The target is a tyrosinase copper-binding domain-containing protein from leotiomyceta, a large group of fungi.

Target sequence: MRLAGVLFSLALLHLASGVPHGSRTTCSNPPVRKEWRQLSAEEKAEYIAAVQCLTTLDPKSGLDGTANRFDDFQAVHSNQTPSIHWVGHFALWHRYFVASYEKSLREECGYTGAQPYWNWSLDASTNLSSTAIFETEIFDPDTGFGGNGAWVEITDPADNPFNLTGRTGGGCVKTGPFTPDKFQLHHSGGGCLKRDFIPWIMNSFAAQSLVDWVQSQPDYTSFARALENIPDFSEPNIHGSGHFGAGGVLGTLGNQYESPGDPLFYLHHGNLDRILWEWQQQDLPTRLHQVGGPIEPLDYSGKNVTLDFTVNIGALAGNATLEQLLSTNGDVLCYTYDTA

The starting design, a 94-residue minibinder: RRRRELSEEEIEEREKKMLKFAERAYKRVKKLAKKSKSKEFKKLFEKFDKRFEKFKDVLENPDPDDKEEILKEMMKFLMVLQKALYIAKKEKRR

The two are predicted to dock like this:
Amino acid sequence: MRLAGVLFSLALLHLASGVPHGSRTTCSNPPVRKEWRQLSAEEKAEYIAAVQCLTTLDPKSGLDGTANRFDDFQAVHSNQTPSIHWVGHFALWHRYFVASYEKSLREECGYTGAQPYWNWSLDASTNLSSTAIFETEIFDPDTGFGGNGAWVEITDPADNPFNLTGRTGGGCVKTGPFTPDKFQLHHSGGGCLKRDFIPWIMNSFAAQSLVDWVQSQPDYTSFARALENIPDFSEPNIHGSGHFGAGGVLGTLGNQYESPGDPLFYLHHGNLDRILWEWQQQDLPTRLHQVGGPIEPLDYSGKNVTLDFTVNIGALAGNATLEQLLSTNGDVLCYTYDTA
Amino acid sequence: RRRRELSEEEIEEREKKMLKFAERAYKRVKKLAKKSKSKEFKKLFEKFDKRFEKFKDVLENPDPDDKEEILKEMMKFLMVLQKALYIAKKEKRR
Repeated sequence: MRLAGVLFSLALLHLASGVPHGSRTTCSNPPVRKEWRQLSAEEKAEYIAAVQCLTTLDPKSGLDGTANRFDDFQAVHSNQTPSIHWVGHFALWHRYFVASYEKSLREECGYTGAQPYWNWSLDASTNLSSTAIFETEIFDPDTGFGGNGAWVEITDPADNPFNLTGRTGGGCVKTGPFTPDKFQLHHSGGGCLKRDFIPWIMNSFAAQSLVDWVQSQPDYTSFARALENIPDFSEPNIHGSGHFGAGGVLGTLGNQYESPGDPLFYLHHGNLDRILWEWQQQDLPTRLHQVGGPIEPLDYSGKNVTLDFTVNIGALAGNATLEQLLSTNGDVLCYTYDTA
Repeated sequence: RRRRELSEEEIEEREKKMLKFAERAYKRVKKLAKKSKSKEFKKLFEKFDKRFEKFKDVLENPDPDDKEEILKEMMKFLMVLQKALYIAKKEKRR
């Protein structure tokens, strides 16, 4: 009897303990996605360490400007940006994208939890100048994602296409686990993670009344339009909340191509996915079989998406249909939310 | 909706600002396209040129019965602008 056989069996058992929950695909016990504040200090630390772990792994996408696994997600989104915004499949593409990120945290970085979400509506103030929303646990320098970037003046109006006012940052983040000495981006010129807090945008775009309005929509087409507030993009809308409220003009989250370079992207879109998931629960099973909106951006006179429309997220995962992505409890997706 | 109706003067001012922005962005991208060696960028500039002309036309000749048209054409223009700036940034790294 060889001692090597016993040691090999124990090594395989330890390796198997890292198998992602989603690979089992029964969905009989879906992981529960929680709001950031509901995580323990240990759970918060585990999530942040898993994100940092992605930056230590080789890239797999083959895309230009990727130096590590975290870069792969930014690069895939950047390459598809023109086809995934203001379209019928916007919400479900991002649902799958965030789910693939969650799967990589588990399979490649040993994360044991579910993808947390940032429920900014809990902190939005009717006093639009209030900075309280930026002083919450998610921005904590020790347990959260850090705060604002350093101030950077904009001198060329072409760099502020929406003419956003009230910027307070624009440079490299100054605190937390993603400062320049700890975290670097490589895609599209690379550099430090940037943030550009705009209080009036964060408070007005993140208001619970806007969430309620989006969740009041009677069908998928109207929900999808309300989610991005099509065509009134400059007016308060919940998609723009984290993007323009924390990313502002010069911040990574405010860049329509490069926004997944800020780890907060995945918690912001996690919250938008929770809002979609809750909207679906209002009318089951109908809302598990309903899609709409255009294939081409803003082309409501053109072809619409259908249930068999195929979402592609590049090398991050296999293709999936919108019908497969409508359920978070099936063969492709396996998770639920703590608001059930 | 949570917005108030804009006055006729406020609408005209926004359209003027958008046209000035579009003209500056067009000149910037045209300059980059003249300097570029990328076939991809030159093909994209042809699309961008058409998007600029359409957006300018809509701003100068707004349809009073289609209040969404300007916003939709603005976003189509901005999407191609962002792609052009992305490619230009990528070319600079070489």

The site on the target is made mostly of loops, with a few residues from helices. It mixes aromatic side chains (W86, F162, F233, Y257) and other nonpolar ones (P82, P161, P231, P297, L298) with charged residues such as D156, D159, R225, D232 and E258.

Each design below is a mutation of the parent, meaning the best design so far, and is compared with it. All structures, and all verdicts on whether binding goes up, down or stays level, are computed rather than measured.

## Design 1: R3->F

Q: What does R3->F do in the binder's opening loop?

A: It gives a poorer predicted binder. An aromatic ring replaces a flexible, positively charged side chain, but neither the starting design nor this one can be placed reliably on the target, so no contact explains the drop.

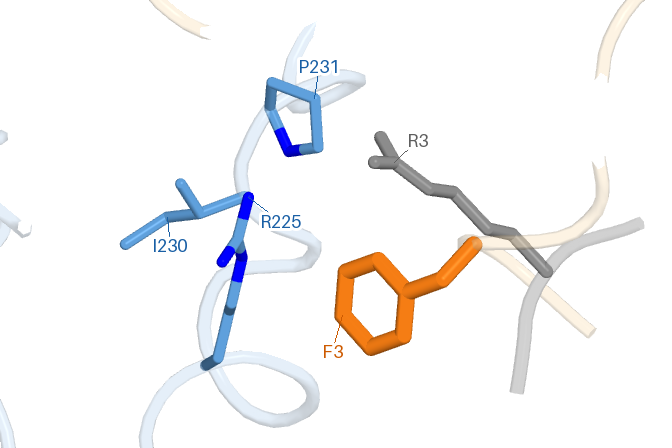
R3->F near target R225, I230 and P231, with the old binder overlaid on the new pose, the old side chain gray, the new one orange and target residues blue. These views use one predicted model apiece and draw its polar contacts as dashes; the text follows the consensus of the predictions, so the two can differ.

## Design 2: M79->W

Q: How does the binder respond to M79->W in helix 3?

A: Predicted affinity is lower. Tryptophan is bulkier and less adaptable than methionine and may be harder to accommodate, though with the docking uncertain that remains a guess.

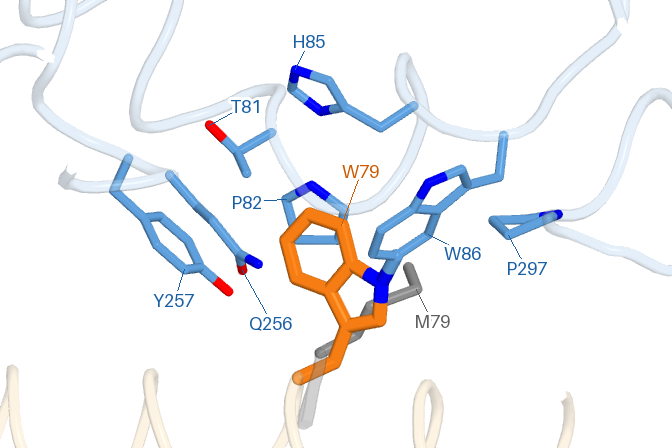
M79->W with target T81, P82, H85, W86, Q256, Y257 and P297.

## Design 3: L71->V

Q: What happens when L71->V shortens a nonpolar side chain in helix 3?

A: The design is inferior by the score. Valine has less reach than leucine and is less at home in a helix. Either could matter, but there is no dependable interface to check.

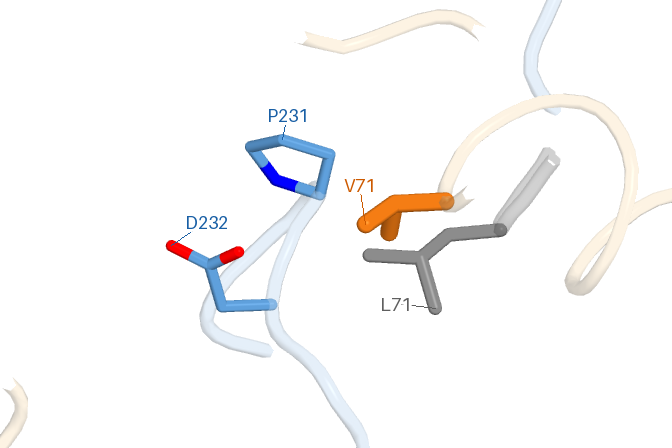
L71->V with target P231 and D232.

## Design 4: E68->R

Q: What comes of reversing a charge in helix 3 with E68->R?

A: The result is a poorer predicted binder. A longer, positive side chain replaces an acidic one, and the binder's position on the target stays unresolved. The parent keeps E68.

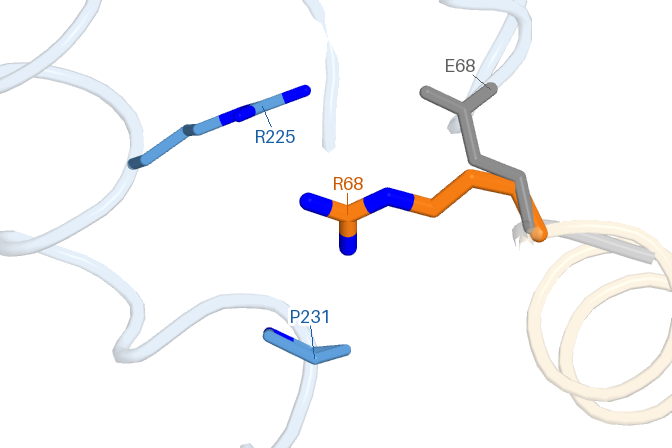
E68->R near target R225 and P231, with the old binder overlaid on the new pose.

## Design 5: R93->K

Q: Does R93->K, at the end of helix 3, make a difference?

A: Predicted affinity is about the same. Both side chains are long and positive, which may explain the tie, although neither version has a trustworthy binding geometry. The parent keeps R93.

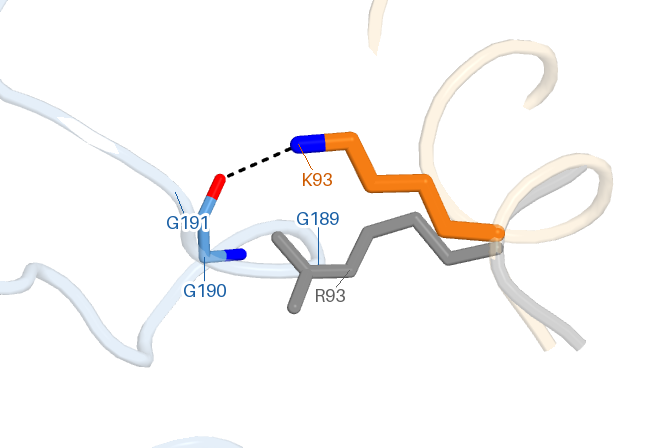
R93->K near target G189, G190 and G191, with the old binder overlaid on the new pose.

## Design 6: R3->N

Q: How does a small polar residue fare in the opening loop, with R3->N?

A: This design is inferior by the score. Its placement is too uncertain to read contacts from, but asparagine and phenylalanine both give up arginine's charge and reach, suggesting that one of those properties is useful.

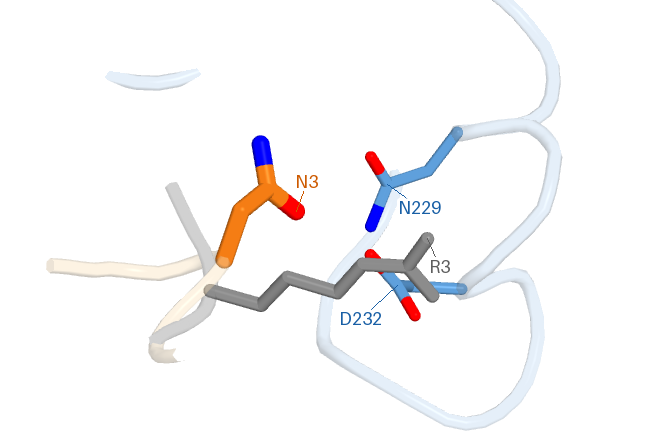
R3->N near target N229 and D232, with the old binder overlaid on the new pose.

## Design 7: E68->Q

Q: What if E68->Q removes the charge while keeping roughly the same shape?

A: Predicted affinity is lower. Together with the arginine result, this hints that the binder benefits from an acid at position 68, though no partner can be identified in so uncertain a complex.

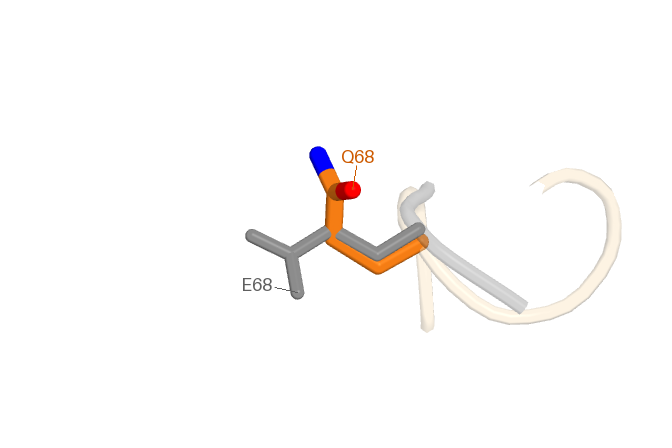
E68->Q, with the old binder overlaid on the new pose and no target residue close enough to draw.

## Design 8: Q82->E

Q: What is the effect of adding a negative charge to helix 3 with Q82->E?

A: It makes a poorer predicted binder. Glutamate is close to glutamine in size, so charge is the likelier cause, but the model offers no reliable contacts to confirm it.

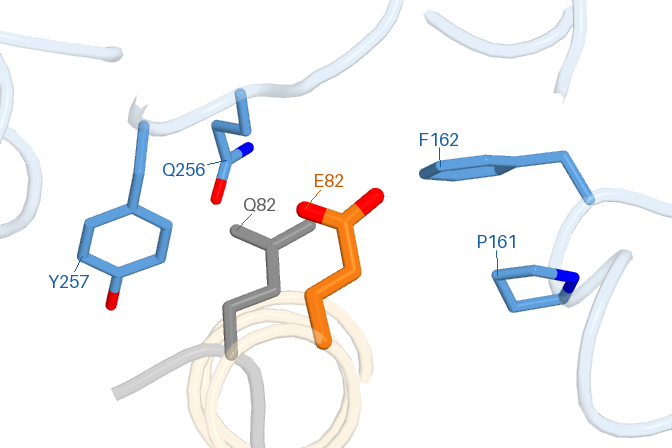
Q82->E with target P161, F162, Q256 and Y257.

## Design 9: R14->M

Q: Over in helix 1, what does R14->M do?

A: By the score, it is inferior to the parent. A charged side chain becomes nonpolar, and with the binding mode still unsettled, the reason for the loss is unclear.

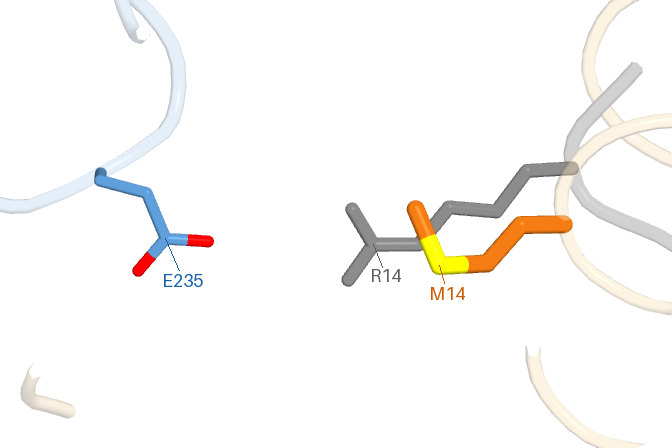
R14->M with target E235.

## Design 10: E68->D

Q: How does a shorter acid compare, with E68->D?

A: Predicted affinity is lower, so negative charge alone is not enough. There is no firm geometry to consult, but the three replacements together suggest that both the length and the charge of glutamate matter.

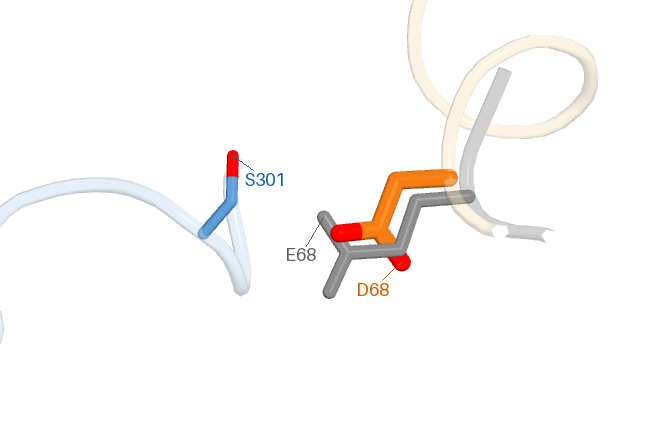
E68->D near target S301, with the old binder overlaid on the new pose.

## Design 11: Q82->R

Q: What about a positive charge in helix 3, with Q82->R?

A: The design is a poorer predicted binder, and it has no well-defined place on the target. Since both charges lose to glutamine, binder position 82 may prefer a neutral residue. The starting design remains the parent.

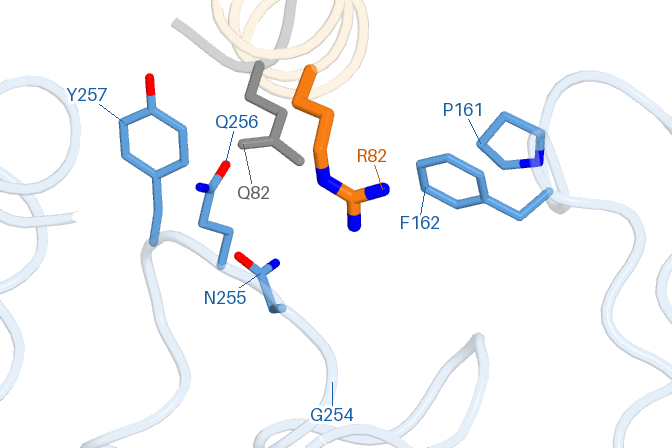
Q82->R with target P161, F162, G254, N255, Q256 and Y257.

## Design 12: K83->H

Q: One residue further along helix 3, what does K83->H do?

A: It produces a far better predicted binder. With lysine, the binder has no reliable placement. With histidine, it takes up a defined position in which binder H83 rests against target Y257.

A compact, largely neutral ring plausibly suits the tyrosine's aromatic surface better than a flexible chain whose charged tip needs water. The large gain may reflect the whole interface settling into place, beyond this one contact. K83->H is carried forward.

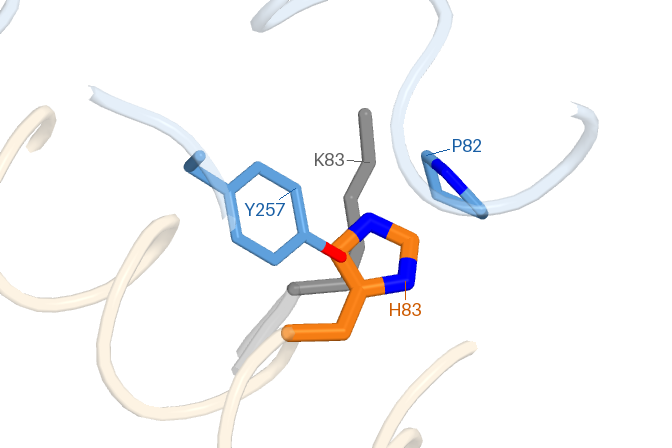
K83->H with target P82 and Y257.

## Design 13: L85->H

Q: What happens when L85->H puts another histidine in helix 3?

A: Predicted affinity is higher. Binder residue 85 only grazes target A158, whether it is leucine or histidine, and elsewhere binder M75 loses its packing against target F162.

These contacts do not explain the gain. A more polar residue may simply suit a position at the margin of the interface. L85->H joins K83->H in the parent.

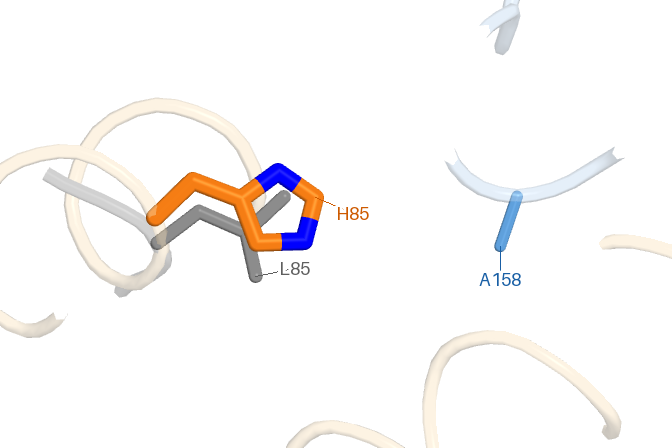
L85->H with target A158.

## Design 14: F21->L

Q: How does the binder fare when F21->L swaps a ring in helix 1 for a smaller nonpolar side chain?

A: It is far inferior by the score. Binder F21 lies against target P161, whereas the leucine meets target P157 instead. Binder R28 also stops packing against target A158, as does binder K89 against target E258.

New contacts do not make up for this: binder R14 hydrogen-bonds to target S234, and binder R24 forms a salt bridge with target D156 and touches target P157. Aromatic rings stack well on prolines, so the phenylalanine may hold the binder in an arrangement that leucine cannot maintain. The parent keeps F21.

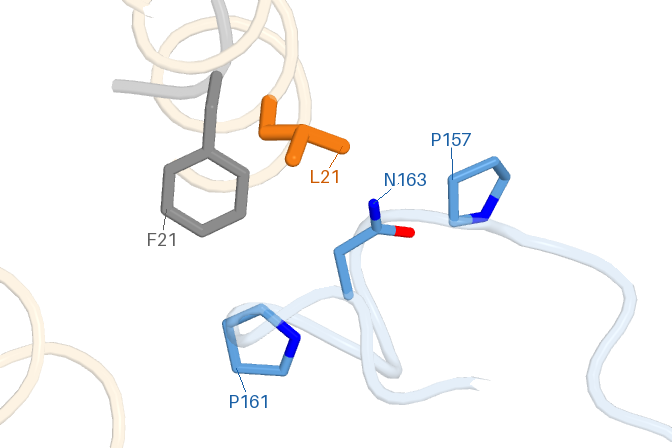
F21->L with target P157, P161 and N163.

## Design 15: Q82->M

Q: What does a neutral, nonpolar replacement do, with Q82->M?

A: Predicted affinity is essentially unchanged. Binder Q82 sits against target Q256, and methionine keeps that contact while also reaching target F162, to no evident benefit.

The tie fits a preference for neutral residues here, although the charged variants were made on a different parent. Q82 stays.

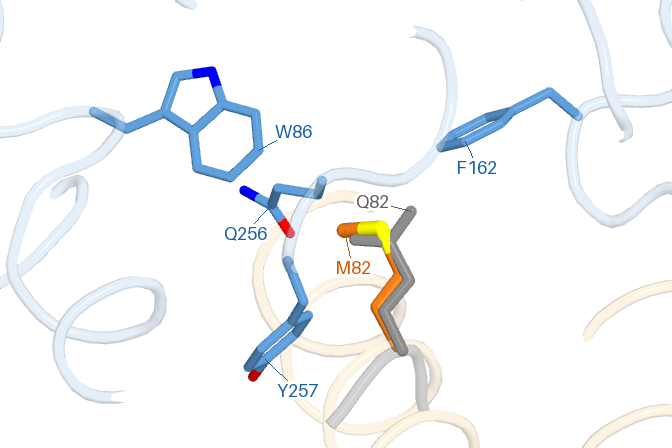
Q82->M with target W86, F162, Q256 and Y257.

## Design 16: K72->V

Q: What follows from K72->V, in the early part of helix 3?

A: The design is superior by the score. Binder K72 only brushes target P231 and L298, while valine packs properly against L298. Next door, binder L71 gives up its contact with target D232.

A compact hydrocarbon side chain is probably a better neighbor for the target's leucine than a charged lysine is. K72->V is carried forward.

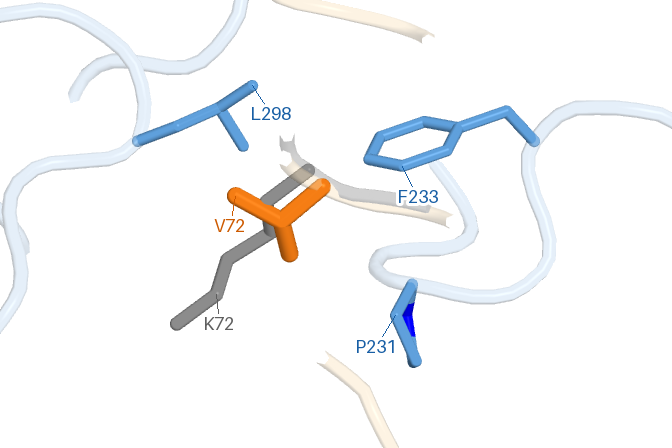
K72->V with target P231, F233 and L298.

## What the predictions favor

The best design overall is K72->V/K83->H/L85->H. It is a far better predicted binder than the starting design, and its interface is modelled with confidence.

Final sequence: RRRRELSEEEIEEREKKMLKFAERAYKRVKKLAKKSKSKEFKKLFEKFDKRFEKFKDVLENPDPDDKEEILVEMMKFLMVLQHAHYIAKKEKRR

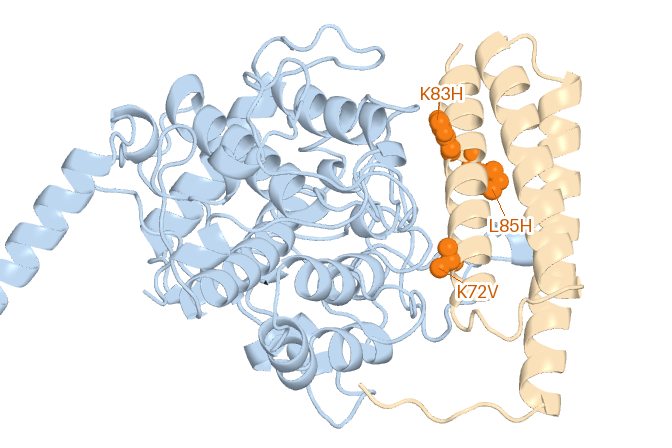
The whole final complex, with the target pale blue, the binder pale orange and the side chains changed by K72->V/K83->H/L85->H as orange spheres.

The predictions favor a largely nonpolar face on binder helix 3. Binder L71 meets target P231 and F233, while binder V72, M75 and K76 gather around target L298. Binder M75 also reaches target W86 and F233, binder L78 covers target F162, and binder M79 lies against target W86 and P297. On this face, valine is preferred to lysine at 72, leucine to valine at 71, and methionine to tryptophan at 79.

Rings account for the largest predicted effects: histidine at binder position 83, against target P82 and Y257, and phenylalanine at binder position 21, against target P161. Binder Y86, which was never varied, adds packing with target S78, S188 and Y257 and a hydrogen bond to target H187. Nearby, binder position 82 accepts glutamine or methionine, and position 85 does better with histidine than leucine.

Charge pairs surround this core. Binder R3 forms a salt bridge with target D232, and binder E68 with target R225, which in hindsight may explain why every replacement at those positions lowers predicted affinity. Binder R28 pairs with target D156 and D159, and binder K89 with target E258. At the chain ends, binder R1 hydrogen-bonds to target N229, and binder R93 to the backbone of target H186.

The predictions therefore favor keeping the binder's rings, its nonpolar helix face and its long, complementary charges. They argue against lysine at 72 or 83, leucine at 21, a charge of either sign at 82, and giving up arginine at 3 or glutamate at 68, even when a shorter acid replaces the glutamate.